The starting design is a 90-residue minibinder that lays two helices across a mostly helical surface of an HxlR family transcriptional regulator from Pseudomonadota.

Target sequence: MQVLSGRWPTLLVYYLQQGTKRFSDLRRDNPTISHKMLTLELRKLEDAGIVQRTVFEGYPLRVEYDLTPAGERLLPLMDTLGDWWETIEGLGRDSRMLVSDTTA

Starting binder: PSLKEQVERDEELIKKFLKLFAKELKKVIENAIDVYNTAKEAGASEKRLKSAASLLGDLISDIIKGSGKVYDEMVRRLEEQRRALAAAQQ

Predicted structure:
Amino acid sequence: MQVLSGRWPTLLVYYLQQGTKRFSDLRRDNPTISHKMLTLELRKLEDAGIVQRTVFEGYPLRVEYDLTPAGERLLPLMDTLGDWWETIEGLGRDSRMLVSDTTA
Amino acid sequence: PSLKEQVERDEELIKKFLKLFAKELKKVIENAIDVYNTAKEAGASEKRLKSAASLLGDLISDIIKGSGKVYDEMVRRLEEQRRALAAAQQ
């Protein structure tokens, strides 16, 4: 579970590629994240210009989160990280089993 | 497999790991630069760009650190196997 907590920016960006999200939507997408942690991670992403936070006028206050253009460019990085973590898991297994991997 | 074959396979595994790591790290850095430049072209403030660089740097540091731990384990196992082979040959 420590690994998941260290990857909240990656996971949040991944879910935001699906479209506009409210805070409650992101909590539902990531049921293990605490309210405090989600607030912190969204603030980090907003400060970095990866996520934009939009407040809509109205009787009930409505807040939405979206990827910025820079945030959309982070998606290829997410793909690269995922591929590499999968590769590391495979190489770790190979060292225990002494199995060579081949590219096909 | 013999001890000699195990050593040779682990040596090859480490070479494969280093080649793949270099390739993936290059992609990560290229993608991080693209994110930073996209923010800059969109008119992000210097403060926002500094925050972006920090976030991207943390991601790069994480992959280097995690990859380093796997590498260290592979080297430790190889050295144990080399000692076992040397002992079997005496």
């Amino acid at each position: 579970m420590q690994v998941l907590s260290g990857r909240w920016p990656t996971l949040l960006v991944y879910y935001l590629q699906q479209g506009t999200k409210r805070f409650s939507d992101l909590r539902r997408d990531n049921p293990t994240i605490s309210h405090k942690m989600l607030t912190l991670e969204l603030r980090k992403l907003e400060d970095a210009g990866i996520v934009q936070r939009t407040v809509f006028e109205g009787y009930p206050l409505r807040v939405e989160y979206d990827l910025t253009p820079a945030g959309e460019r982070l998606l290829p990085l997410m793909d690269t990280l995922g591929d590499w973590w999968e590769t590391i898991e495979g190489l770790g297994r190979d060292s225990r089993m002494l199995v060579s991997d081949t590219t096909a | 497999p013999s001890l000699k074959e195990q050593v040779e396979r682990d040596e090859e595994l480490i070479k494969k790991f280093l080649k793949l790591f270099a390739k993936e790290l290059k992609k990560v850095i290229e993608n991080a630069i693209d994110v930073y430049n996209t923010a800059k072209e969109a008119g992000a403030s210097e403060k926002r760009l500094k925050s972006a660089a920090s976030l991207l740097g943390d991601l790069i540091s994480d992959i280097i650190k995690g990859s380093g731990k796997v590498y260290d384990e592979m080297v430790r196992r190889l050295e144990e196997q080399r000692r076992a082979l040397a002992a079997a040959q005496q």

The binder's Phe17, Leu20, Phe21 and Ile63 gather around target Trp84, to which binder Ser67 makes a hydrogen bond. Further along, binder Leu55 rests against target Pro9, Leu45 and Ala48, and binder Asp34 forms a salt bridge with target Arg73.

Every structure and effect on binding here is computed rather than measured. Each step mutates the parent sequence, meaning the best binder so far.

## Step 1: Positions 21 and 77

Phenylalanine 21 goes to valine and arginine 77 to glycine. The ring touches target Trp84, and the arginine hydrogen-bonds to target Ser95. Due to these mutations, the predicted interaction is badly undermined. No reliable bound structure emerges, perhaps because both contacts suffer and glycine destabilizes the helix.

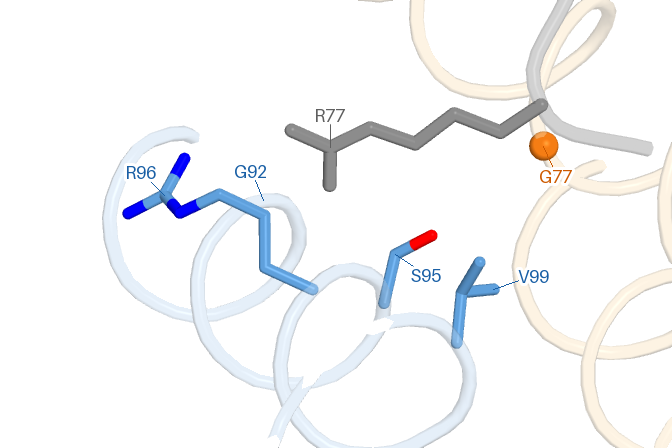
Arginine 77 to glycine near target Ser95 and Val99, with the old side chain gray, the new residue orange and the target blue. Here and below, any dashes link polar atoms that lie close in one sampled model; the discussion ignores those that don't recur across predictions.

## Step 2: Positions 48 and 55

Arginine 48 goes to glutamine and leucine 55 to alanine, both at contacts with target Ala48. Relative to the parent sequence, the pair seems to disfavor complex formation in the model. The binder cannot be placed with confidence; alanine may leave a hydrophobic patch uncovered.

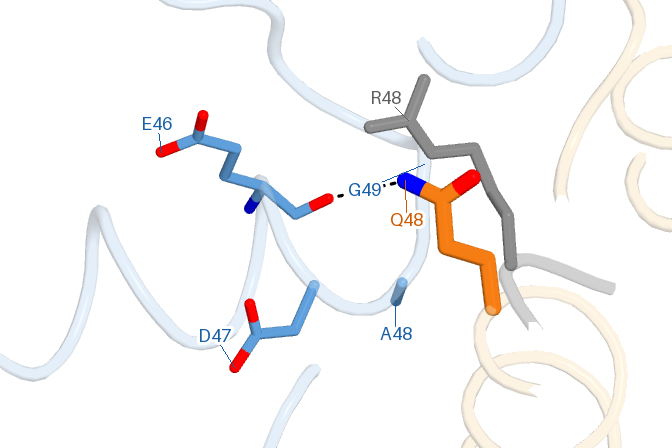
Arginine 48 to glutamine beside target Glu46 through Gly49.

## Step 3: Positions 16 and 63

Lysine 16, which has no lasting target contact, goes to leucine, and isoleucine 63, against target Leu81 and Trp84, to methionine. Predicted binding rises sharply, and this becomes the parent sequence. Leu16 stays off the target, Met63 keeps the same partners, and binder Leu59 now meets target Met78. Flexible, unbranched methionine may let the helices settle more snugly.

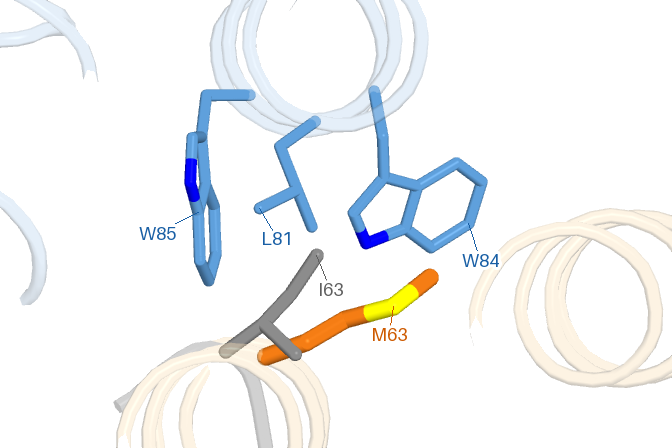
Isoleucine 63 to methionine beside target Leu81, Trp84 and Trp85.

## Step 4: Positions 48 and 73

Arginine 48, lying on target Ala48 and Gly49, goes to lysine, and glutamate 73, without a regular partner, to isoleucine. The variant is predicted to engage the target about as strongly as the parent sequence, which stays. Lys48 skims the same area and Ile73 remains free, suggesting that both swaps disturb little.

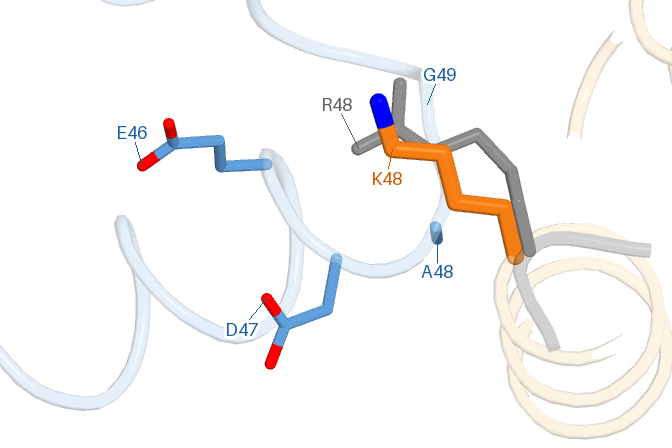
Arginine 48 to lysine beside target Glu46 through Gly49.

## Step 5: Positions 38 and 63

Threonine 38, touching target Arg73, goes to valine, and methionine 63, on target Leu81 and Trp84, to lysine. The variant loses much of its predicted affinity. The binder shifts, and its Phe17 and Leu20 leave target Trp84. Burying lysine's charge among hydrophobic residues is the likely cost.

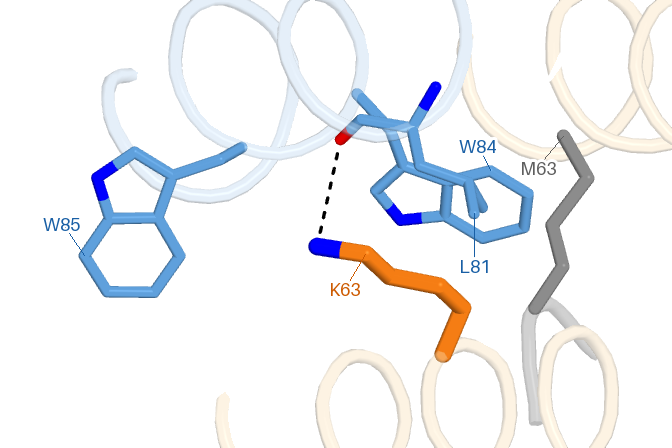
Methionine 63 to lysine beside target Leu81, Trp84 and Trp85.

## Step 6: Positions 24 and 62

Glutamate 24, against target Trp84, goes to aspartate, and aspartate 62, salt-bridged to target Arg7, to leucine. The modelled interaction is essentially undisturbed, and neither mutation is kept. Both new residues touch the old partners, so the salt bridge appears dispensable.

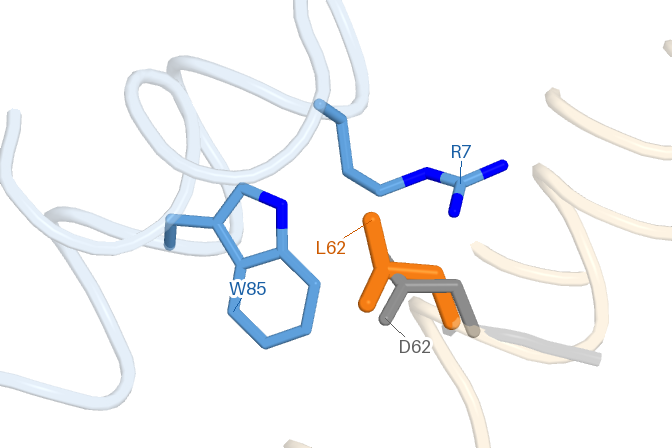
Aspartate 62 to leucine near target Arg7 and Trp85.

## Step 7: Positions 28 and 32

Valine 28 goes to methionine and alanine 32 to tryptophan. The valine sits among target Leu77, Thr80 and Leu81, while the alanine grazes Leu77. Relative to the parent sequence, the pair is predicted to strongly disfavor complex formation. Both positions keep their partners, so the contacts offer little explanation.

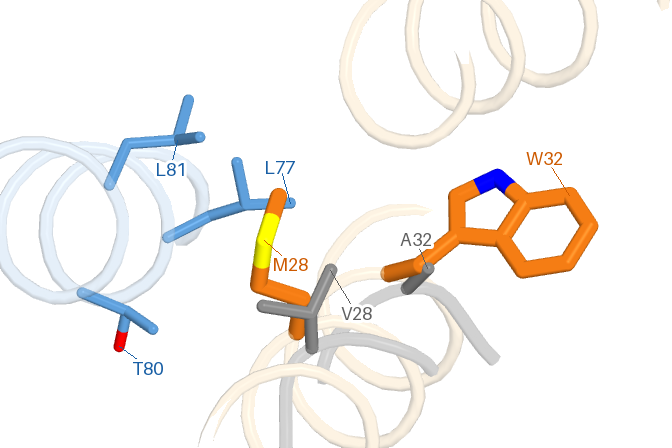
Valine 28 to methionine and alanine 32 to tryptophan beside target Leu77, Thr80 and Leu81.

## Step 8: Positions 28 and 32 again

At the same spot by target Leu77, valine 28 goes to tyrosine and alanine 32 to methionine. Computed binding drops steeply, leaving no dependable bound arrangement. There may be too little room for larger side chains.

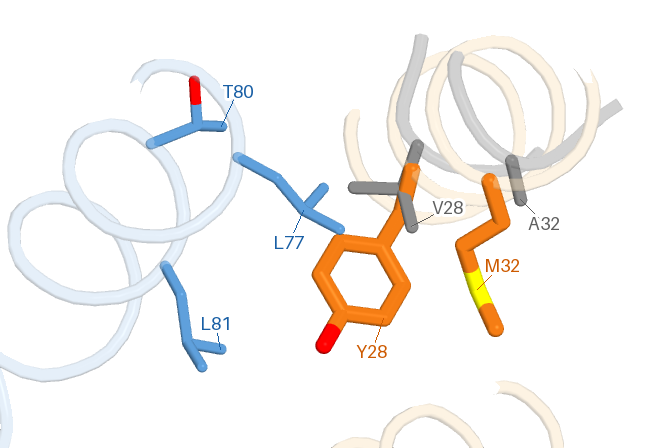
Valine 28 to tyrosine and alanine 32 to methionine beside target Leu77, Thr80 and Leu81.

## Step 9: Positions 32 and 69

Alanine 32, just reaching target Leu77, goes to phenylalanine, and lysine 69, off the interface, to tyrosine. The modelled variant engages the target far less strongly than the parent sequence. Phe32 still only brushes that leucine, and Tyr69 finds no partner. With binder Val28 unchanged this time, suspicion falls on bulk at position 32.

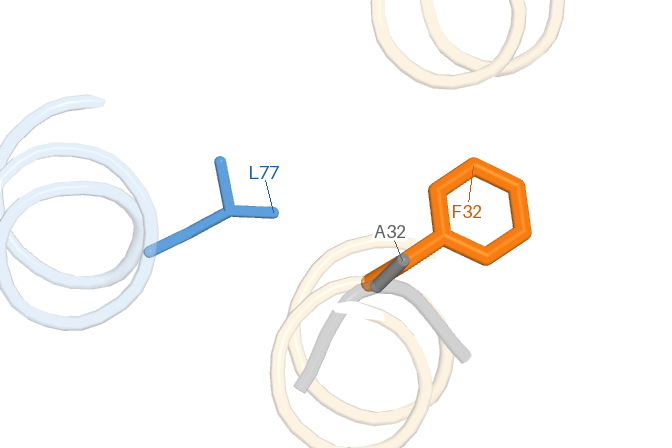
Alanine 32 to phenylalanine beside target Leu77.

## Step 10: Positions 38 and 67

Threonine 38, on target Arg73, goes to valine, and serine 67, hydrogen-bonded to target Trp84, to glutamine. The variant loses predicted affinity. Val38 adds contact with target Pro69 and Ala70, while Gln67 leans on the tryptophan without the hydrogen bond, plausibly the more important change.

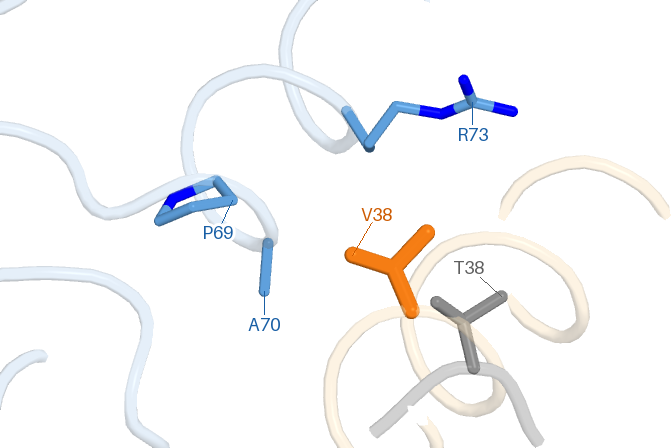
Threonine 38 to valine beside target Pro69, Ala70 and Arg73.

## Step 11: Positions 32 and 55

Alanine 32, near target Leu77, goes to lysine, and leucine 55, on target Pro9, Leu45 and Ala48, to glutamate. Due to these mutations, the computed interaction is severely undermined. No trustworthy complex results, probably because both bring charge to nonpolar surfaces.

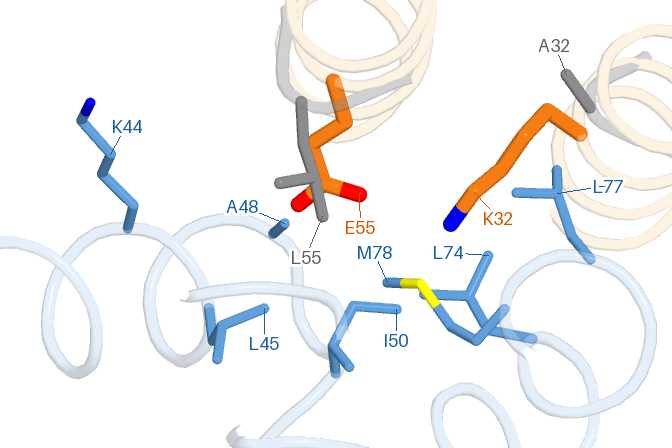
Leucine 55 to glutamate and alanine 32 to lysine, overlaid on the parent's pose near target Leu45, Ala48 and Leu77.

## Step 12: Positions 48 and 63

Arginine 48, on target Ala48 and Gly49, goes to alanine, and methionine 63, on target Leu81 and Trp84, back to isoleucine. Relative to the parent sequence, this seems to greatly disfavor the modelled complex. The new alanine hardly reaches the target, and binder Leu59 loses target Met78. Since binder Leu16 is still present, this supports a role for methionine in step 3 without isolating it.

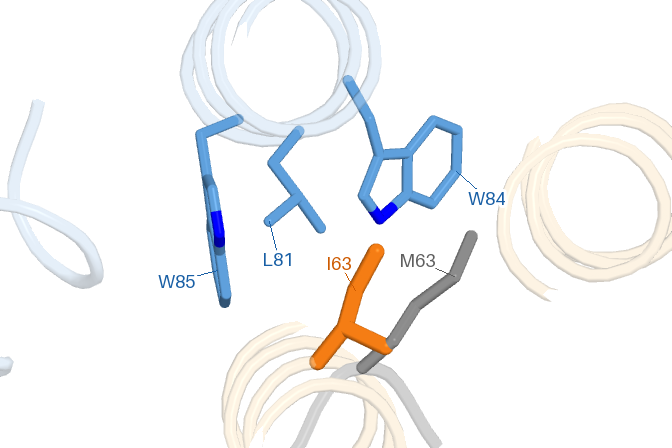
Methionine 63 to isoleucine beside target Leu81, Trp84 and Trp85.

## Step 13: Positions 48 and 63 again

From those same contacts, arginine 48 goes to histidine and methionine 63 to valine. Predicted binding drops sharply. His48 hydrogen-bonds to the backbone of target Asp47, but Val63 misses target Trp84, and binder Leu59 again loses target Met78. Valine is probably too short.

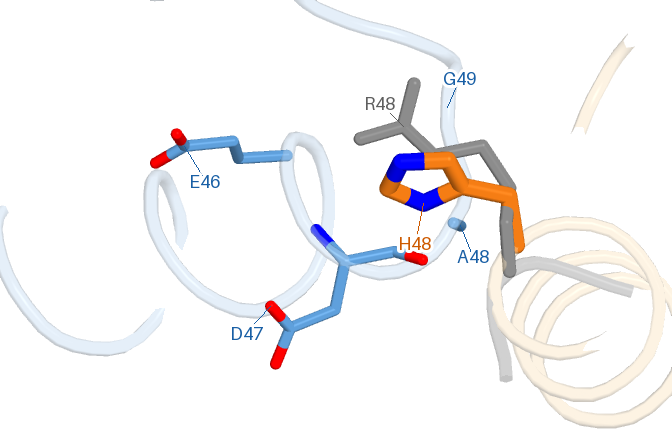
Arginine 48 to histidine beside target Glu46 through Gly49.

## Step 14: Positions 31 and 55

Asparagine 31, touching target Leu77, goes to leucine, and leucine 55, on target Pro9, Leu45 and Ala48, to phenylalanine. The variant is predicted to engage the target more strongly than the parent sequence, and replaces it. Leu31 adds target Pro76, while Phe55 extends to target Lys44, Ile50 and Leu74. Fuller hydrophobic packing at either site could be responsible.

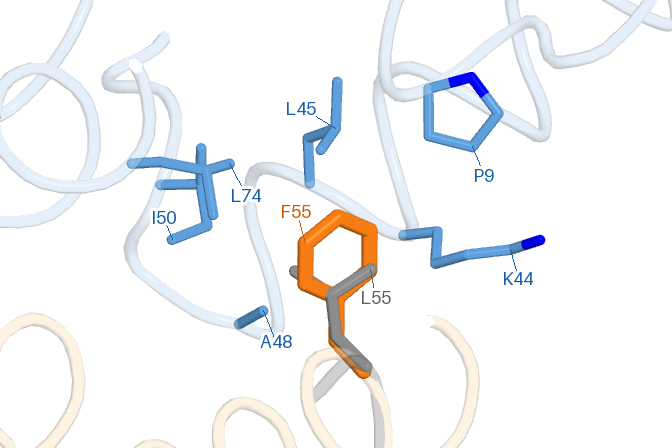
Leucine 55 to phenylalanine among target Pro9, Leu45, Ile50 and Leu74.

## Step 15: Positions 55 and 77

Phenylalanine 55, in that patch, goes to tryptophan, and arginine 77, now against target Val99, to asparagine. The variant loses computed affinity. Trp55 gives up target Lys44 and Ile50, and Asn77 has no stable contact. The larger ring may fit poorly, or asparagine may lack the reach.

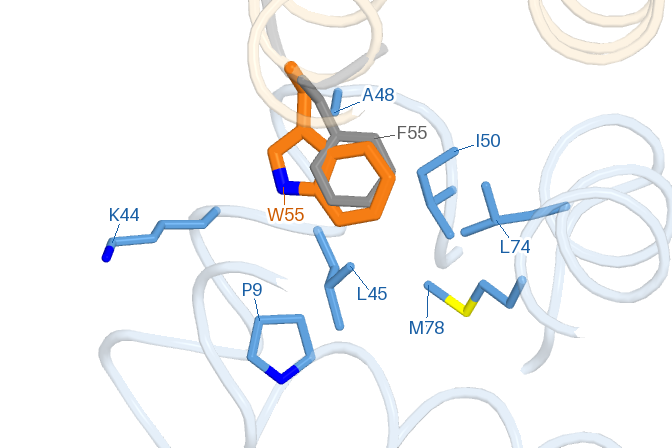
Phenylalanine 55 to tryptophan among target Pro9, Leu45, Ile50 and Leu74.

## Step 16: Positions 67 and 76

Serine 67, the hydrogen-bond partner of target Trp84, goes to aspartate, and arginine 76, off the interface, to tryptophan. Due to this pair, the predicted interaction is heavily undermined. The binder moves, Asp67 merely grazes target Trp85, and Trp76 stays unengaged. Trading the hydrogen bond for a charge beside aromatic rings is the likely problem.

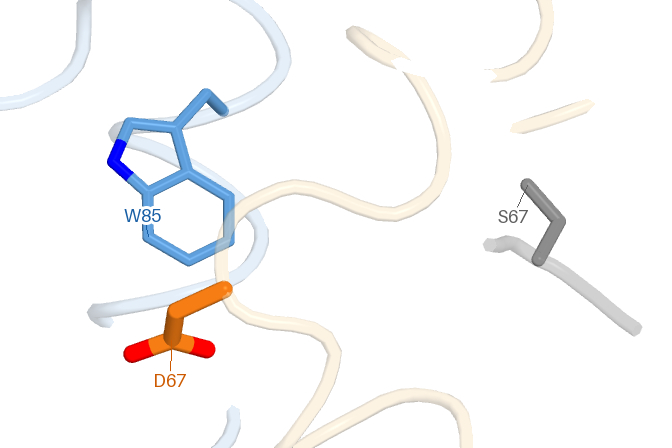
Serine 67 to aspartate near target Trp85, with the parent overlaid on the new pose.

## Step 17: Positions 10 and 39

Aspartate 10 goes to leucine and alanine 39 to valine. They lightly touch target Leu98 and Ala70, respectively. Predicted binding rises, and both mutations are kept. Leu10 settles against target Ser95 and Leu98, while Val39 makes only glancing contacts. A nonpolar partner probably suits the target's leucine, though either mutation could contribute.

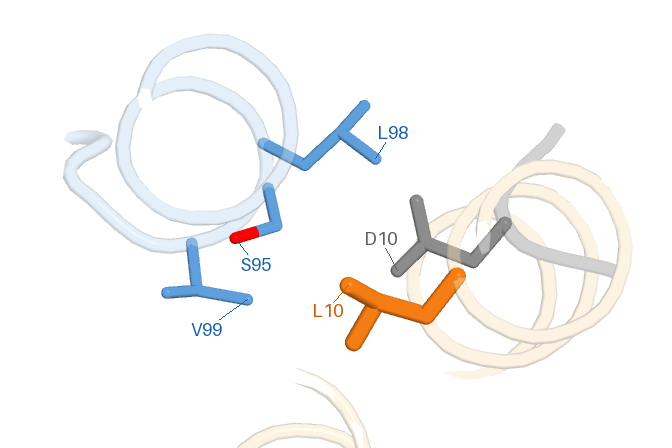
Aspartate 10 to leucine beside target Ser95, Leu98 and Val99.

## What this target wants

The step 17 variant is the best overall, with far better predicted binding than the start and a confidently modelled interface. It carries Leu10, Leu16, Leu31, Val39, Phe55 and Met63.

Final binder: PSLKEQVERLEELIKLFLKLFAKELKKVIELAIDVYNTVKEAGASEKRLKSAASFLGDLISDMIKGSGKVYDEMVRRLEEQRRALAAAQQ

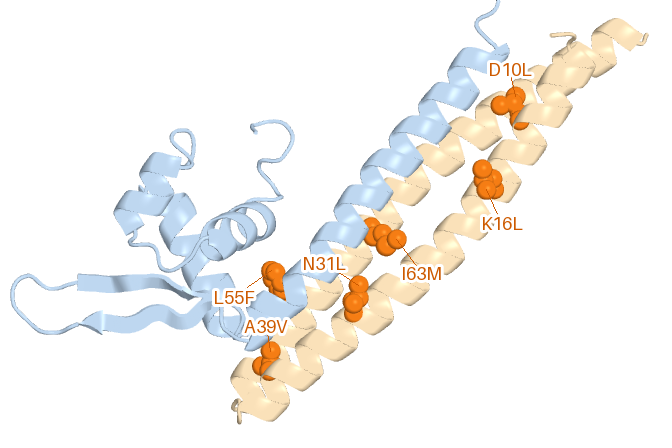
The final complex, with the target pale blue, the binder pale orange and side chains that differ from the start as orange spheres.

The predictions favor a hydrophobic collar around target Trp84, built from binder Phe17, Leu20, Phe21 and a flexible Met63, with small, neutral Ser67 supplying a hydrogen bond. They favor phenylalanine at binder position 55 for the patch around target Leu45, and leucines at 31 and 10 facing target Leu77 and Leu98. At the edges, the best binder retains Asp34 for its salt bridge and long side chains at 48 and 77.

The predictions argue against charge at binder positions 55, 63 and 67, branched isoleucine or valine at 63, and enlarging Val28 or Ala32. Because the mutations come in pairs, each preference is an inference, firmest where it recurs with different partners.